A phenylalanine at the end of an alanine-rich helix is the landmark of this site on L-rhamnose mutarotase, which also takes in a neighbouring helix and a long loop. The binder is a 119-residue nanobody. All structures and binding effects described here come from computation, and none has been checked by experiment.

Target sequence: MERVCFLLRVRADRLDEYRERHRAVWSEMREALVECGWGNYTLFLRADGLLVGYLECEDFAAAQRCMEARAVNARWQAEMAPFFELPTGDRPGSDPAAPGRGAEEAAGTVFERLEEVFHLA

Starting nanobody: QLQLVETGGGLVKPGGSLRLSCVVSGFFLFFRKMAWVRQAPGKELEWVSSIIAIRGRTYYEDSVKGRFTISTDNAKNTLYLQMSSLKPEDTAVYYCARFGIRSPEFDYWGQGTQVTVSS

In silico complex, binder last:
Amino acid sequence: MERVCFLLRVRADRLDEYRERHRAVWSEMREALVECGWGNYTLFLRADGLLVGYLECEDFAAAQRCMEARAVNARWQAEMAPFFELPTGDRPGSDPAAPGRGAEEAAGTVFERLEEVFHLA
Amino acid sequence: QLQLVETGGGLVKPGGSLRLSCVVSGFFLFFRKMAWVRQAPGKELEWVSSIIAIRGRTYYEDSVKGRFTISTDNAKNTLYLQMSSLKPEDTAVYYCARFGIRSPEFDYWGQGTQVTVSS
Repeated sequence: MERVCFLLRVRADRLDEYRERHRAVWSEMREALVECGWGNYTLFLRADGLLVGYLECEDFAAAQRCMEARAVNARWQAEMAPFFELPTGDRPGSDPAAPGRGAEEAAGTVFERLEEVFHLA
Repeated sequence: QLQLVETGGGLVKPGGSLRLSCVVSGFFLFFRKMAWVRQAPGKELEWVSSIIAIRGRTYYEDSVKGRFTISTDNAKNTLYLQMSSLKPEDTAVYYCARFGIRSPEFDYWGQGTQVTVSS
């Protein structure tokens, strides 16, 4: 059992539409999440656009790969991509102050995952 | 169908510029960590640059910092590498690559585009 908590940022000028789109998440998308083992999958949105995602799964990498194989996931991602805030510290032609090495990073995780520091069963 | 298609390579004189493009289909690159890698004749594959578009993070190998810029166009599902101040040492086949989920390894890359920097 793996508990996952991650952060993303929704554009502040698109929050109401983001909320509306999630009032009726496509039935095919909901079915895919269940079939791929996304348990208690919950998205929390703060008024300034901070998005906190929580889920429980057996193996998050496997759960992500399962969703990646679903055509509905690609369609949903295309619908959702415009809502996310563009990077503020990244400019064309500039050298980032603290670069990491992409090919040598231990994990290709794109979400900002939070460390679990306490759990009560 | 997963596809990564590189274009924009060619012959350029030292000091010149090129922009490489990688058009992606079958997944949305904004939600994946992407890279440019290259292989010079007789050499091992060498990482050049990476981007995590949704988090706004870019990374560069030391020899290309200040000369190369990685970027994306979300609407076109396209990855770019803007190369300037090109040197003969930059001569290679350049590949667009995708990292595997929670993996330091690439799970897909394209067929590559040749960049030749020569007088």

Numbering runs sequentially along each chain and follows no antibody scheme. Each design is compared with the parent sequence, meaning the best one so far.

Q: What does F31L do in the nanobody's CDR1?

A: The swap is computed to be strongly unfavorable. Phe31 lies against target Gln77 and Ala81, one helical turn apart, whereas the leucine design has no reliable modelled placement on the target. A broad, flat ring probably covers this helix face in a way that a smaller, branched side chain cannot. Phe31 stays.

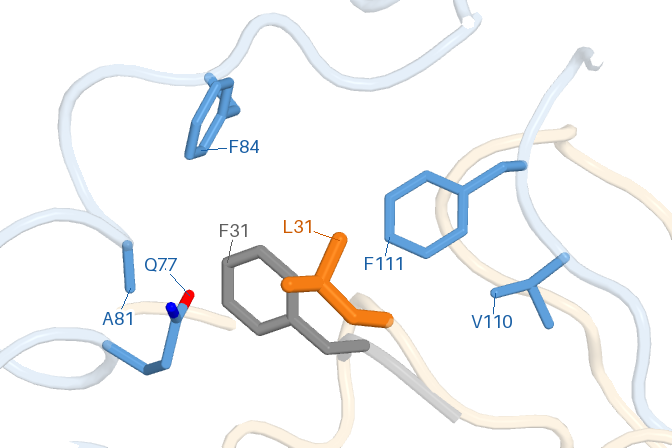
F31L, with the old side chain in gray, the new one in orange and target residues including Gln77, Ala81 and Phe84 in blue. These views use one predicted model apiece and draw its polar contacts as dashes; some don't hold up in repeat predictions, and the text doesn't count them.

Q: How does R102H in CDR3 fare?

A: The modelled interface improves. Arg102 forms a salt bridge with target Glu2 and touches Ala61, but it also sits near the target's positively charged Arg113. His102 keeps the Ala61 contact, adds packing against Thr109, hydrogen-bonds to Gln64 and pairs its backbone with that of Ala107. The nanobody shifts, and its Lys33, Arg55 and Arg57 make new polar contacts with target Glu105. Less repulsion and more hydrogen bonding plausibly outweigh the lost salt bridge. R102H is carried forward.

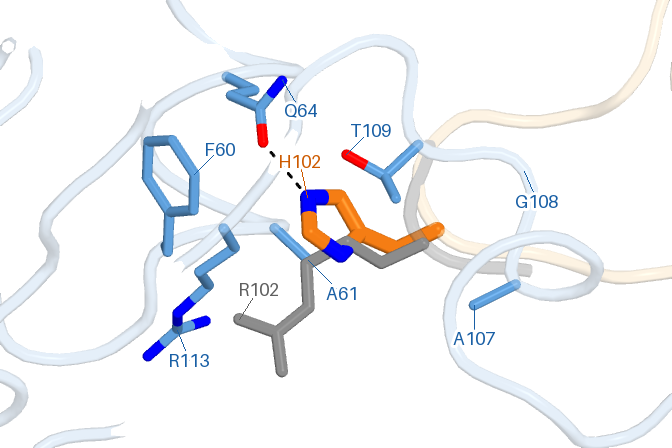
R102H among target Ala61, Gln64, Ala107, Thr109 and Arg113.

Q: What follows from G56Q+H102E?

A: The pair is computed to be favorable. In CDR2, Gly56 only grazes target Arg91 and Ser94, while Gln56 reaches Leu86. Glu102 retains the histidine's contacts with target Ala61, Gln64 and Thr109, adds a hydrogen bond to Thr109 and moves its backbone pairing to Gly108. Binder Ser103 also bonds to the Gly108 backbone. An acid may suit the neighbourhood of target Arg113, although the credit cannot be divided between the swaps. Both enter the parent sequence.

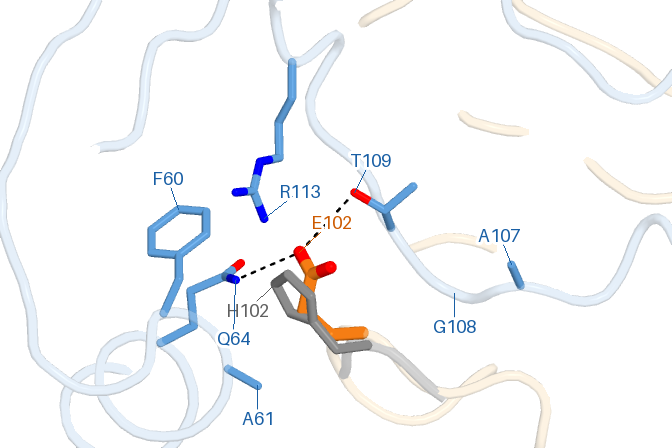
H102E with target Ala61, Gln64, Gly108, Thr109 and Arg113.

Q: How does the interface respond to F31R+R55H?

A: The modelled interface deteriorates sharply. In the parent sequence, Phe31 covers target Gln77 and Ala81, and Arg55 of CDR2 lies along target Phe111 and Glu112. The new design settles into no trustworthy arrangement, so its contacts are unknown. Given F31L, losing the ring may be enough to explain this, leaving the effect of His55 open. Neither swap is kept.

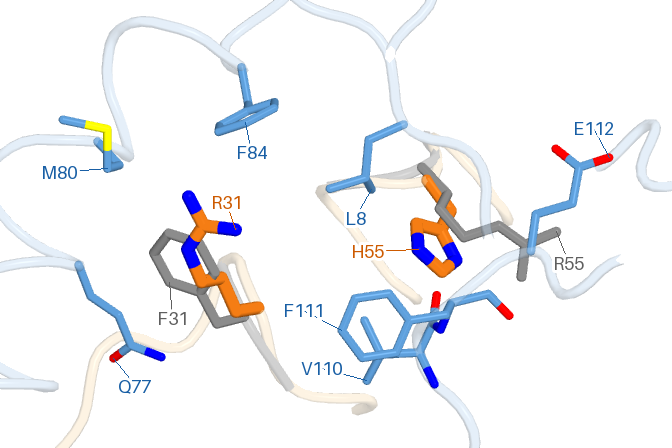
F31R+R55H laid onto the parent's pose, near target Gln77, Phe84, Phe111 and Glu112.

Q: What happens with E102N alone?

A: It is computed to be unfavorable. Asn102 still touches target Ala61 and hydrogen-bonds to Gly108 and Thr109, but it loses the bond to Gln64 and the packing against Thr109. New contacts from binder Trp47 and Tyr59 to target Ala98 and Asp95 do not compensate. Glutamate's reach, its charge or both seem to matter, and Glu102 remains.

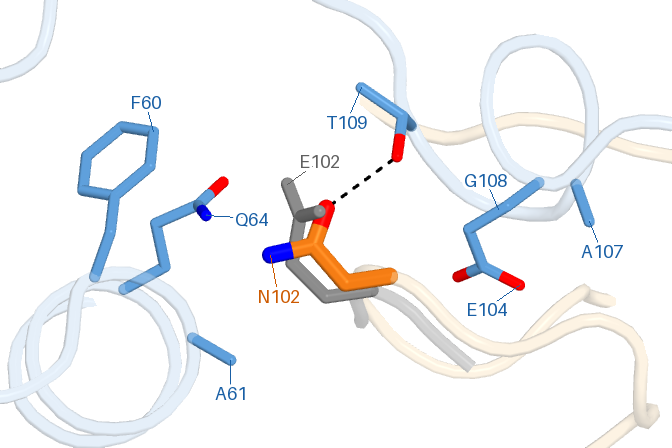
E102N beside target Ala61, Gln64, Gly108 and Thr109.

Q: What comes of F31I+I52L, which keeps both positions hydrophobic?

A: The design is computed to be strongly unfavorable. Ile31 touches target Gln77 but no longer Ala81, while Leu52 in CDR2 meets target Val110 as Ile52 does. The nanobody shifts, bringing its Lys65 to target Pro96 and its Ile101 to Ala61. Poorer coverage of the helix fits the other results at position 31, though Leu52 may share the blame. The parent sequence stands.

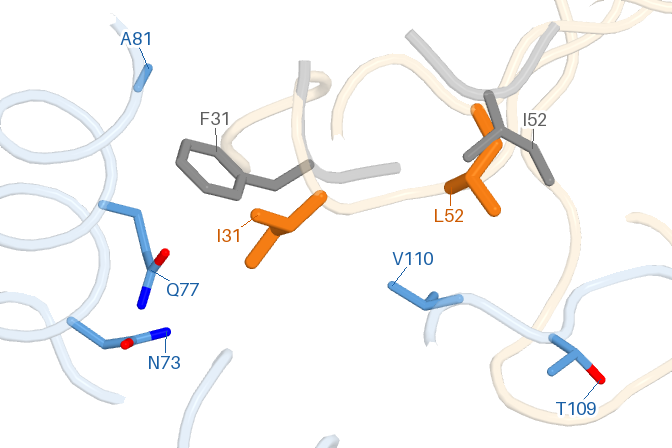
F31I+I52L with target Gln77, Ala81 and Val110.

Q: How does F30Y+P104M compare with the parent sequence?

A: The modelled interface deteriorates greatly. Phe30 in CDR1 rests against target Ala81, Glu85 and the landmark Phe84. Tyr30 keeps only Phe84, adding a hydrogen bond to its backbone. In CDR3, Pro104 skims target residues 106 to 108, and Met104 settles against Ala107. The hydroxyl may pull the ring away from its wider packing, or losing proline may loosen CDR3. Both swaps are dropped.

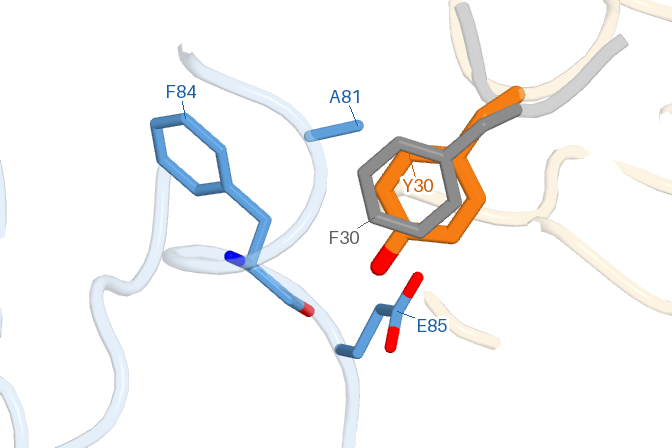
F30Y against target Ala81, Phe84 and Glu85.

Q: What is the effect of R32F in CDR1?

A: This swap is computed to be unfavorable. Arg32 forms a salt bridge with target Glu68. Phe32 lies against the same glutamate but cannot balance its charge, which is the likely cost, even with a new hydrogen bond from the binder's Ile101 backbone to target Arg65. Arg32 is retained.

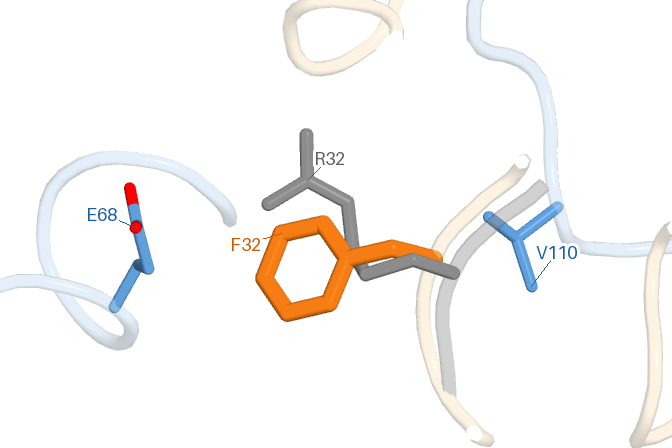
R32F with target Glu68 and Val110.

Q: Where does S103R in CDR3 leave the design?

A: The modelled interface is about as good as before. Either residue bonds to target Gly108 through its backbone, an interaction that needs no particular side chain. Arg103 comes near the like charge of target Arg65, perhaps offset by new contacts from binder Tyr59 to target Asp95 and from the binder's Ile101 backbone to Arg65. The parent sequence keeps Ser103.

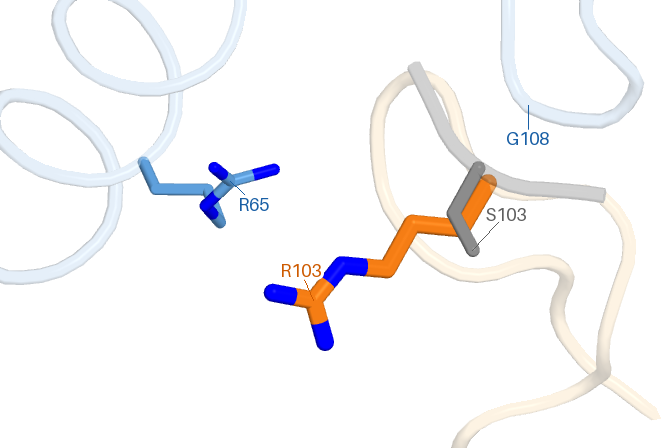
S103R near target Arg65 and Gly108.

Q: What does G100Q+E102N do to CDR3's fit?

A: The combination is computed to be strongly unfavorable. Gln100, like Gly100, only brushes the target loop. Asn102 keeps target Ala61 but loses Gln64 and Thr109, and its backbone partner changes from Gly108 to Ala107. Binder Ile101 also leaves target Glu68, although binder Lys33, Arg55 and Tyr59 pick up loop contacts. The drop exceeds that of E102N alone, suggesting that Gln100 adds a cost in this setting. Neither is adopted.

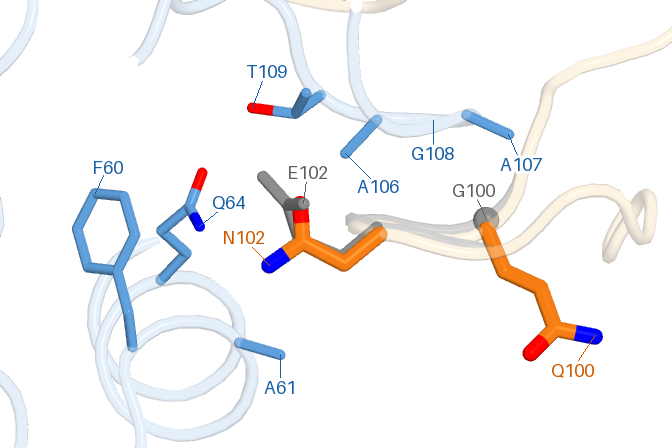
G100Q+E102N with target Ala61, Gln64, Ala107, Gly108 and Thr109.

Q: How does I52P in CDR2 turn out?

A: The modelled interface deteriorates severely. Ile52 sits against target Val110, whereas Pro52 hardly reaches Val110 or Thr109. Nearby, binder Phe30 trades target Glu85 for Leu86, Ile54 trades Phe84 for Val110, and Arg55 loses Phe111. Proline's short reach and constrained backbone probably disturb the whole hydrophobic cluster, so Ile52 stays.

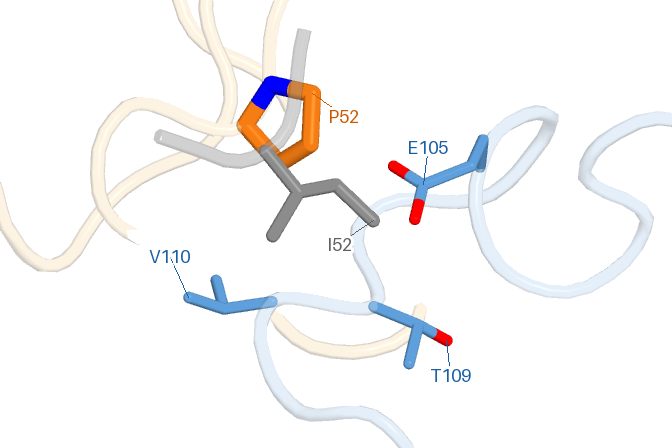
I52P beside target Glu105, Thr109 and Val110.

Q: What results from R98N at the base of CDR3?

A: The swap is computed to be unfavorable. Arg98 supplies another salt bridge to target Glu68, while Asn98 has no lasting target contact. The nanobody repositions, with its Lys33 and Trp47 meeting target Asp95 and Trp47 also touching Ala98. Together with R32F, this suggests that Glu68 is best met by positive charge. Arg98 is kept.

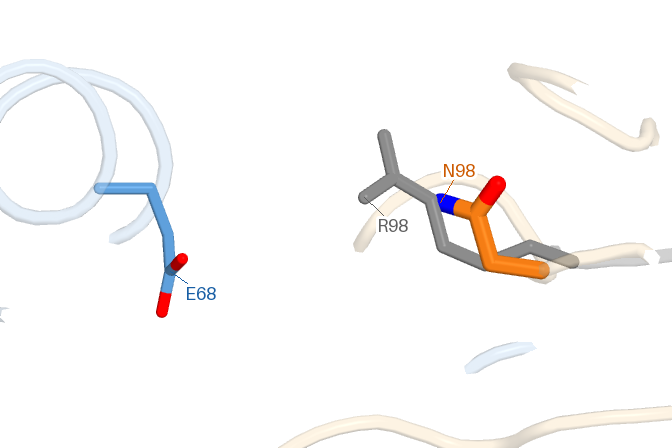
R98N and target Glu68.

Q: How does F28W+G100E fare?

A: The modelled interface improves. Phe28 in CDR1 contacts target Gln77 and Ala78. Trp28 keeps both, extends to Ala74 and hydrogen-bonds to its backbone, as an indole NH can and a phenyl ring cannot. Glu100, like glycine, has only a glancing contact with target Gly108. The contacts point to tryptophan, but no design isolates it, and the added charge could contribute. Both swaps join the parent sequence.

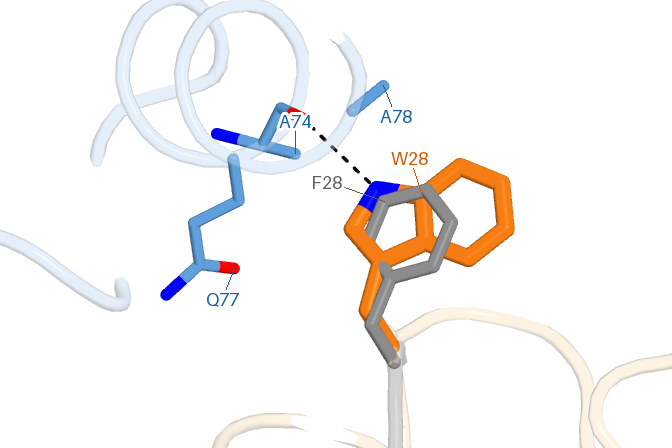
F28W along target Ala74, Gln77 and Ala78.

Q: What does R57G do in CDR2?

A: It is computed to be roughly neutral. Neither residue holds a persistent target contact, which probably explains the tolerance. Elsewhere, binder Gln56 moves its hydrogen bond from the backbone of target Leu86 to that of Phe84, Arg55 gains one to the backbone of target Phe111, and Glu102 loses its pairing with target Gly108. The parent sequence is unchanged.

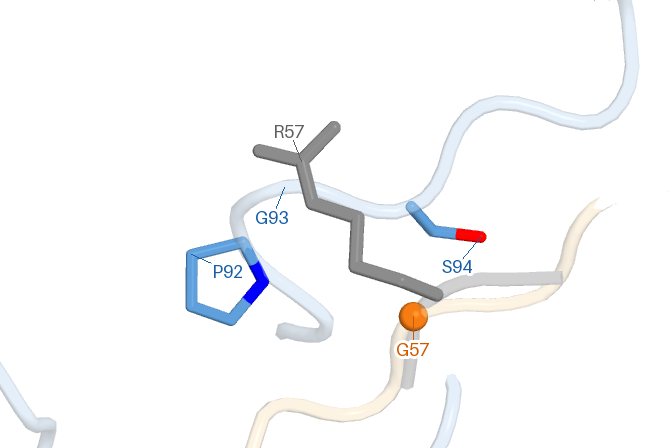
R57G near target Pro92, Gly93 and Ser94.

Q: What is the outcome of W28F+E102D?

A: The modelled interface deteriorates. Phe28 still covers target Ala74, Gln77 and Ala78 but lacks the hydrogen bond. Asp102 keeps the charge, the Ala61 contact and the bonds to target Gln64 and Thr109, yet loses packing against Thr109 and backbone pairing with Gly108. Binder Gln56 also loses its bond to target Leu86. Either the missing indole or the shorter acid could be responsible, and neither swap is retained.

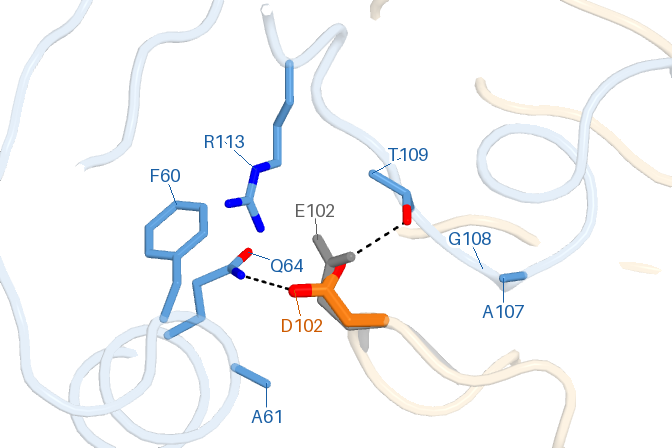
E102D among target Ala61, Gln64, Gly108 and Thr109.

Q: What happens with F30E+I54Y?

A: The pair is computed to be strongly unfavorable. In the parent sequence, Phe30 and CDR2's Ile54 both press against target Phe84, with Phe30 also on Ala81 and Glu85 and Ile54 on Leu8. The new design yields no dependable placement from which to read contacts. A charge on this largely nonpolar patch, crowding by tyrosine or both may be the cause. The swaps are discarded.

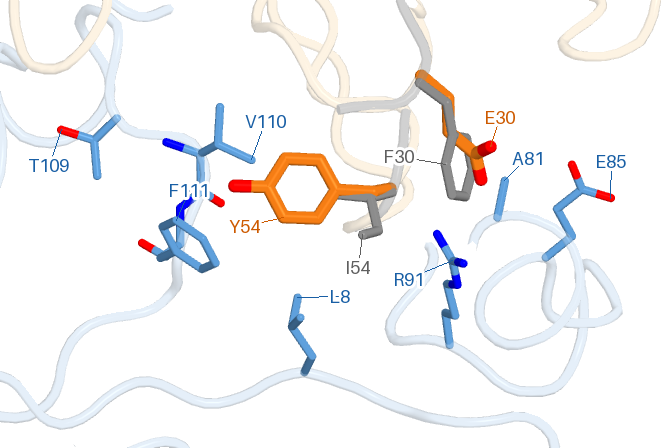
F30E+I54Y laid onto the parent's pose, with target Leu8, Ala81, Glu85 and Phe111.

The best design overall carries F28W+G56Q+G100E+R102E. It is computed to be far more favorable than the start, and its interface is predicted with confidence.

Its sequence: QLQLVETGGGLVKPGGSLRLSCVVSGFWLFFRKMAWVRQAPGKELEWVSSIIAIRQRTYYEDSVKGRFTISTDNAKNTLYLQMSSLKPEDTAVYYCARFEIESPEFDYWGQGTQVTVSS

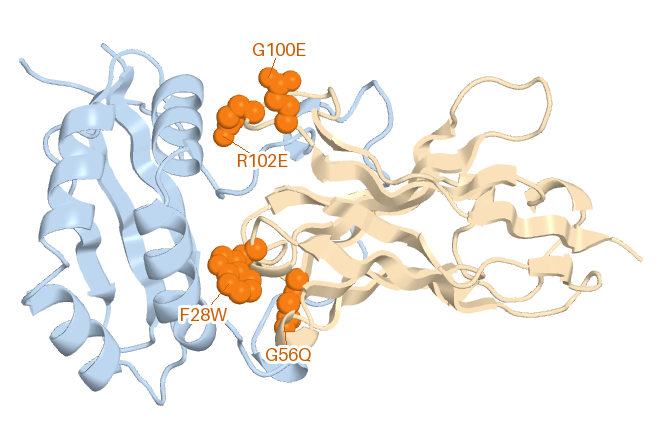
The whole final complex, with the target in pale blue, the nanobody in pale orange and side chains that differ from the start as orange spheres.

The predictions favor a binder that lays aromatic rings along the target helix from Ala74 to Phe84: Trp28, Phe30 and, with the clearest support, Phe31. Beside them, hydrophobic Ile52 meets target Val110, Ile54 meets Leu8 and Phe84, and polar Gln56 reaches the Leu86 backbone. On the neighbouring helix, binder Ile101 provides packing, and arginines at 32 and 98 are preferred near target Glu68, although only Arg32 shows that salt bridge in the final model. At binder position 102, glutamate does best among the designs compared, linking target Gln64 and Thr109 while its backbone and that of Ser103 pair with Gly108.

Binder positions 57 and 103 tolerate the swaps tried. The predictions argue against removing the ring at 31, placing proline at 52, removing the positive charge at 32 or 98, and changing Glu102 to asparagine. Replacing Phe30 or Ile54 also looks risky, though that evidence comes only from paired swaps.